# Designing a nanobody against a YbaK domain protein

The target was a YbaK/aminoacyl-tRNA synthetase-associated domain-containing protein from a Candidatus Woesearchaeota archaeon.

Target sequence: MTVHDDIIAVLDREGVDYTLLEHDHVHTSNDAAKVRGTKLEEAAKALVLEAKNDGERFVFMCVVNGHRRVDLKKVKLLIGTKNASLAHPDTVFERTGCKVGTVPPFPALLGLKGYADEAILEQEHVVFSAASHYKSVRMRSEDWLRVSGCTLAAIGKN

Starting nanobody, numbered sequentially along the chain: QVQLVESGGGLVQAGGSLRLSCAASGSSFRIDNMGWYRQAPGKQRDFLAVIKRSGSTNYADSVKGRFTISRDNAKNTAYLQMNSLKVEDTAVYYCAAVVSRPVPLIYWGQGTQVTVSS

Predicted structure:
């Protein structure tokens, strides 16, 4: 079972409507919109971060729209830490089984705490990597939030 | 809606101390984490300190040992005690708070100026 297969199994089990998109190789969220034929704003970028909290390493996910960025100042406040940064690519692979750029925004499935920027619900739909450079899923943003295991929070900026 | 009002800023000589206060008002929900940030002219807003409702704290390395964050949960107020002030501490100081339920939201104060003279 691959991470891709696990995502599809979650979506099927939950009975949500989704579209599976198959496409040429996607390298970045900005290129993804062109390659997928979808809006940049509909992209859900899954960013794996790390922080040190009370002496313990904490690896977690932040999800923001394709046209927005994670605001580390807000993230530090939200989780109560002095430091937060993008996780090293090796850490991303160790924790998710996915290469950077293919991480799907399903933190619960990947065993991570996850936060979704509140602005993501301004889009009726979201599009994201299905653990592959060649496959993406498009679905309603509210359905995605419900099944992904993300907690809404104010973590984004323009 | 929650409003945050900073107070206690001003002019102080290097080596001196100031205590900033941040009072949250209008809250109908619990105030979770509270934090202090600062922004010097032409620079990005920098993290200084955060305190959880439990009292657990974290500090930026640049202020550790000189600044102390505390809170009074009954008053929904956070404090920043700033000791051994340096000219480079000159900035606008901002309070921020996380308000839980149903979705955690972050509120910011309007800021208070701190000026440290040599």

All structures and binding changes here are a computational model's predictions, not experimental observations.

## The binder's loops around target L77 and L78

Round 1 put A96Y and V103W into CDR3 of the starting design, the first template, and the variant was predicted to bind more weakly. Binder A96 had rested against target L77 on a helix, and V103 against target L152 on a strand. The variant could not be placed reliably, so its contacts were unknown. Either large ring may have crowded its site.

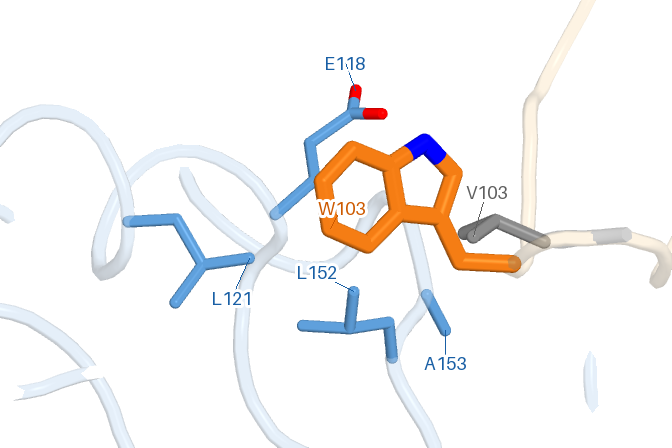
V103W overlaid on the template's pose near target E118, L152 and A153, with the old side chain gray, the new one orange and target residues blue. Dashes in these pictures mark polar contacts in a single prediction; the text goes by what most predictions agree on, which may be fewer bonds.

Round 2 combined A96Y, P104M and I106M, and predicted binding weakened. Binder P104 had only grazed target L78 and T151–A154, while I106 lay against target K74 and L77. No dependable pose emerged. Tyrosine at 96 was shared with round 1, which made crowding beside target L77 a plausible but unproven cause.

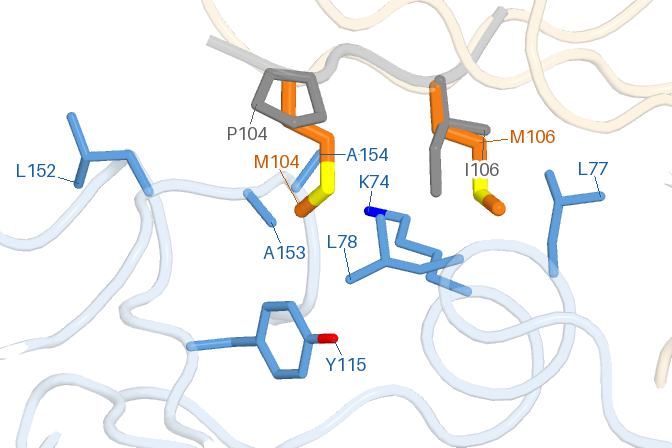
P104M and I106M overlaid on the template's pose near target K74, L77, L78 and L152–A154.

With N58K in CDR2 and L105K in CDR3, round 3 was expected to bind more weakly. Binder N58 had hydrogen-bonded to the backbone of target G80 and touched T81 and K82, whereas L105 only brushed target E118. The new binding mode was uncertain, but lysine at 58 may have been repelled by target K82.

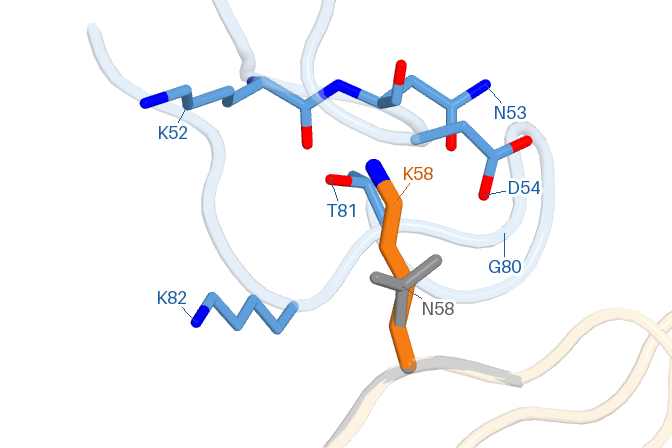
N58K overlaid on the template's pose near target G80, T81 and K82.

Round 4 tried A96V and V98P, which the model predicted to bind more weakly. Both original residues had touched target L77, and V98 also reached L78. With no trustworthy pose, the cause could only be inferred: valine might have been too bulky at 96, or proline might have distorted the CDR3 backbone.

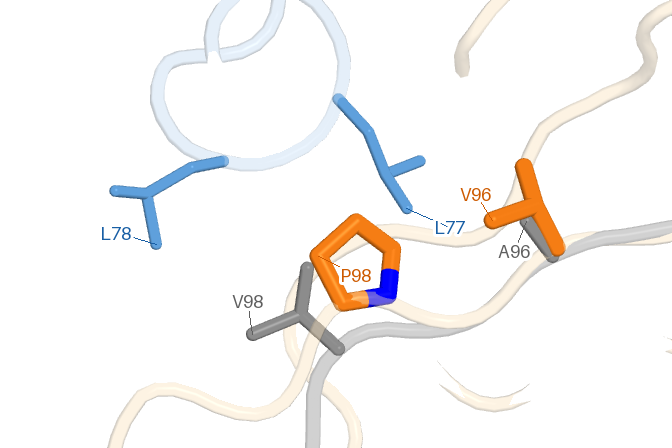
V98P and A96V overlaid on the template's pose beside target L77 and L78.

Y59N, V98E and I106V made up round 5, and weaker binding was predicted. Binder Y59, in CDR2, had scarcely reached target K82, but V98 and I106 both covered target L77. The model did not settle on a complex. A charged glutamate against leucines and a shorter side chain at 106 could each have spoiled this hydrophobic patch.

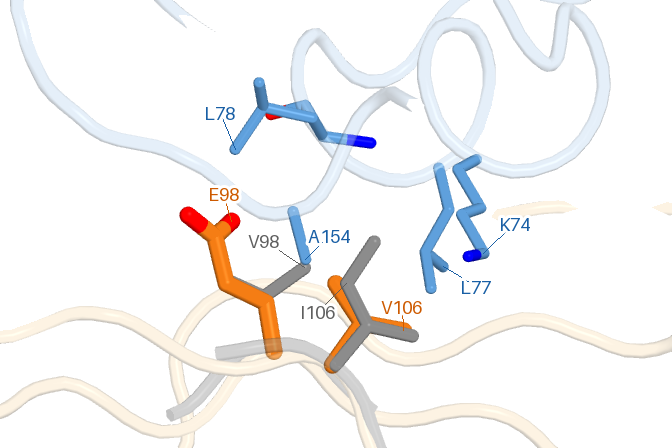
I106V and V98E overlaid on the template's pose near target K74, L77 and L78.

## CDR3 and the target segment T151–A154

Round 6 paired Y59R with P104Y and was predicted to bind much more tightly. Binder R59 stayed as marginal to target K82 as the tyrosine had been. Y104, however, turned proline's glancing contacts into packing against target L78, T151 and A153, and its backbone hydrogen-bonded to the backbones of target L152 and A154.

Proline lacks an amide hydrogen and restricts the chain's shape, so replacing it probably let CDR3 pair with the target strand. The contacts pointed to position 104, although neither mutation was tested alone. Both were carried into the new template.

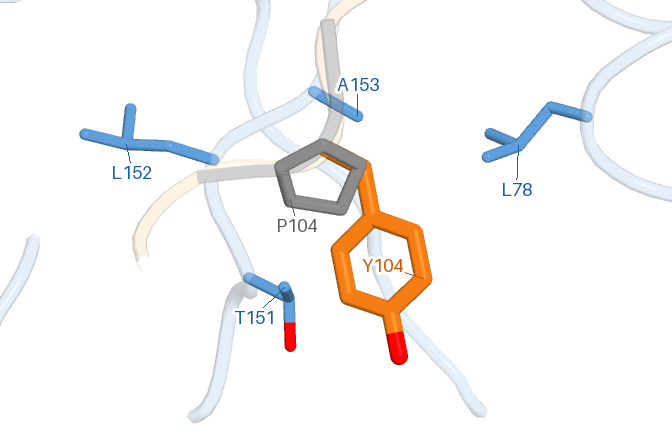
P104Y beside target L78, T151, L152 and A153.

Round 7 added S54D in CDR2 with P102G and V103I in CDR3, and predicted binding became tighter. Binder positions 54 and 102 had no lasting target contact before or after. I103 touched target L152 as valine had, and Y104 gained a contact with target Y115. Glycine may have let the loop settle, or isoleucine may have covered the leucine better. All three mutations joined the template.

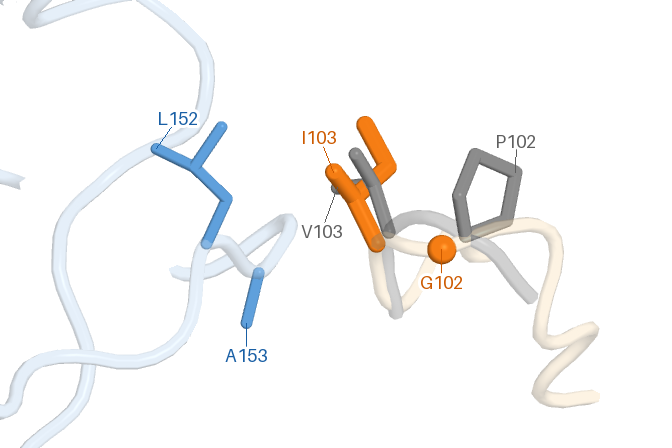
V103I and P102G near target L152 and A153.

In round 8, D54S and Y104P restored two starting residues, and the variant was predicted to bind far more weakly. Binder position 54 still made no stable contact. P104 kept target L78 but lost Y115, T151, A153 and the backbone bonds to L152 and A154. Binder Y37 also lost its packing against target L77. These losses supported the inference that position 104 had driven round 6.

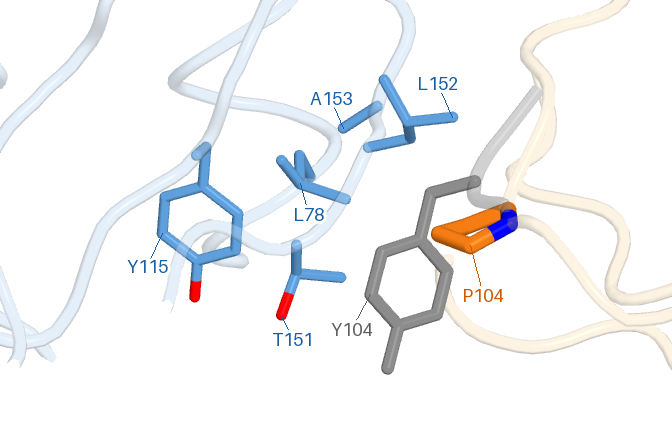
Y104P beside target L78, Y115 and T151–A153.

Round 9 introduced V50S and Y104V, giving much weaker predicted binding. Binder V50, in CDR2, had packed against target L77 and G80, while Y104 had linked target L78 to the strand. No reliable pose remained. Serine offers less nonpolar surface than valine, and valine lacks tyrosine's reach, so either mutation could have removed useful packing.

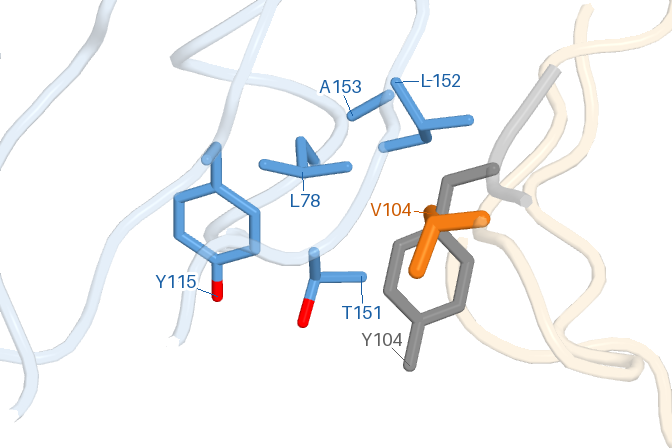
Y104V near target L78, Y115 and T151–A153.

## The CDRs and the target segment L77–K82

For round 10, K52I and V98W, the model predicted far weaker binding. Binder K52, in CDR2, had lain against target G80, and V98 against target L77 and L78. The variant's placement was uncertain. After proline and glutamate, tryptophan was another replacement at 98 to accompany a loss, suggesting that a compact aliphatic residue fitted best, though each had come with other mutations.

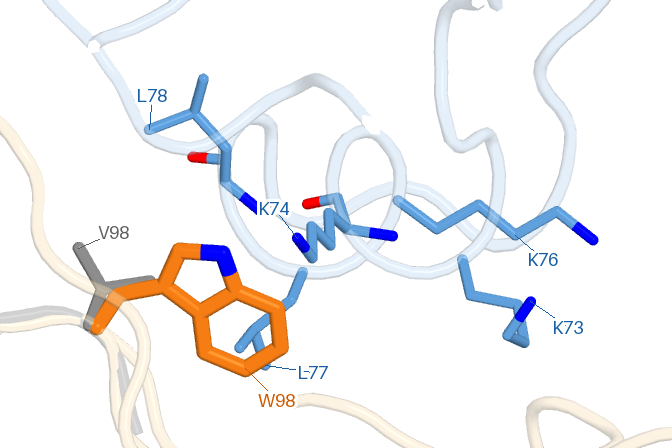
V98W overlaid on the template's pose near target K73, K74 and K76–L78.

Round 11 changed CDR1 with N33Q and G35N and was expected to bind much more weakly. Binder N33 had hydrogen-bonded to the backbones of target L77 and L78, and G35 had just skimmed L77. The model found no convincing complex. Glutamine's extra carbon may have misplaced the amide, or there may have been no room for a side chain at 35.

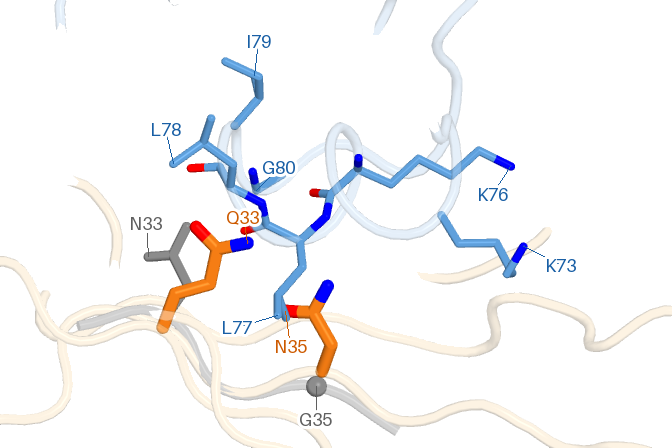
N33Q and G35N overlaid on the template's pose near target K76–G80.

Round 12 brought I31V in CDR1 and S100N in CDR3, and the design was predicted to bind more tightly. Neither position held a steady target contact before or after. Elsewhere, binder A96 gained packing against target L77 while I106 lost it against target A154. These shifts did not clearly explain the gain, which may have come from loop shape. Both mutations entered the template.

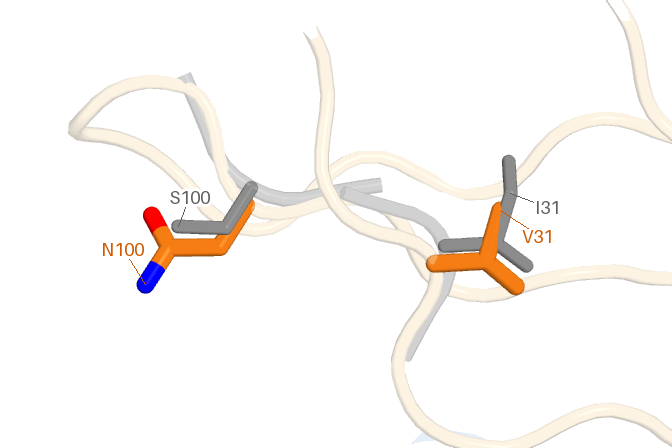
I31V and S100N, with no target residue near enough to be drawn.

With N58S and I103R, round 13 was predicted to bind about as tightly as the template, which was kept. Binder S58 still touched target T81 and K82, but hydrogen-bonded to the backbone of K82 instead of G80. R103 retained target L152 and lost the E118 contact, with no salt bridge despite their opposite charges. Binder I106 regained target A154, and A96 lost target L77. Both mutated positions seemed to have some latitude, unless opposing effects had cancelled.

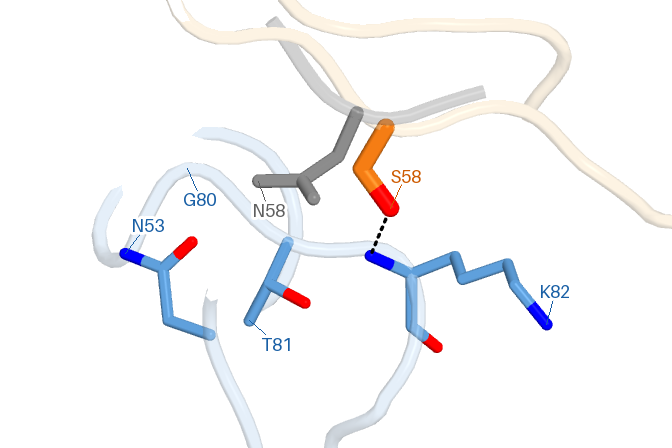
N58S near target N53, G80, T81 and K82.

## Binder positions 103 to 106

Round 14 tested I103L and Y104R, and predicted binding was much weaker. Binder L103 kept target L152 but lost E118. R104 preserved the backbone bonds to target L152 and A154 and the packing on T151 and A153. Its packing against target L78, though, became a hydrogen bond to that residue's backbone, and binder I106 now touched L78. Backbone pairing was apparently not enough, and a flexible, charged side chain may have been a poor substitute for the ring.

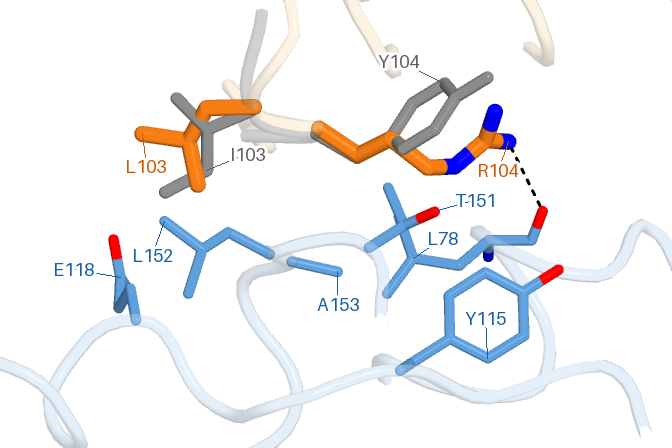
Y104R and I103L near target L78, E118 and T151–A153.

I103L, Y104W and I106L followed in round 15, for which the model predicted far weaker binding. Binder L103 again lost target E118, while L106 touched target K74 and L77 as isoleucine had. W104 kept the backbone bonds and the packing against target L78 and A153, but lost T151. The larger ring may have fitted less well. Because rounds 14 and 15 shared I103L, neither loss could be assigned to position 104 alone.

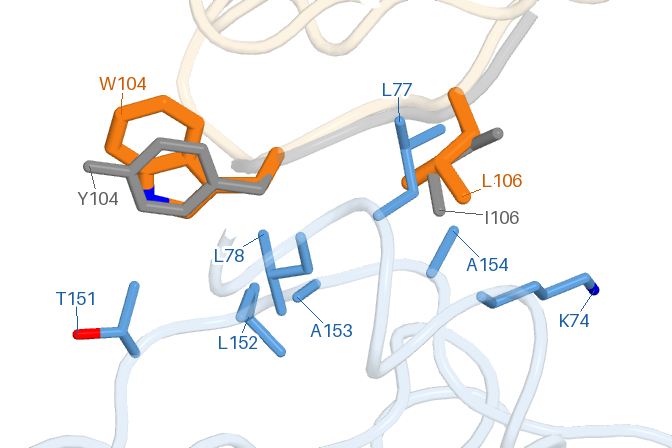
Y104W and I106L near target K74, L77, L78 and T151–A154.

## The whole interface

The best design was the round 12 template, carrying I31V, S54D, Y59R, S100N, P102G, V103I and P104Y. It had a confidently modelled interface and was predicted to bind much more tightly than the starting nanobody.

Final sequence: QVQLVESGGGLVQAGGSLRLSCAASGSSFRVDNMGWYRQAPGKQRDFLAVIKRDGSTNRADSVKGRFTISRDNAKNTAYLQMNSLKVEDTAVYYCAAVVNRGIYLIYWGQGTQVTVSS

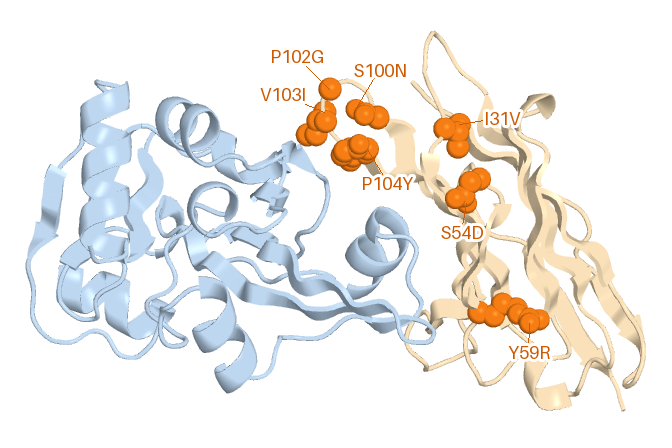
The final complex, with the target pale blue, the binder pale orange and the side chains that differ from the start as orange spheres.

Since every round changed several residues, the preferences at single positions remained inferences. The predictions favored a hydrophobic cover for target L77 and L78, built from compact binder residues A96, V98, V50 and I106, with framework Y37 and W108 also against L77. Along the target strand, they favored tyrosine at binder position 104, which packed against target L78, T151 and A153 while its backbone paired with L152 and A154. Binder I103 covered target L152, where arginine also seemed tolerated.

Around this core, the predictions favored short polar side chains that reached the target backbone: asparagine at binder position 33, and asparagine or perhaps serine at 58. Binder D61 supplied a salt bridge to target K82 in both the starting and final models. The choices to avoid, each seen in variants predicted to bind more weakly, were larger residues at 33, 35 and 96, proline, glutamate or tryptophan at 98, serine at 50, lysine at 58, leucine at 103, and the tested alternatives to tyrosine at 104, especially proline.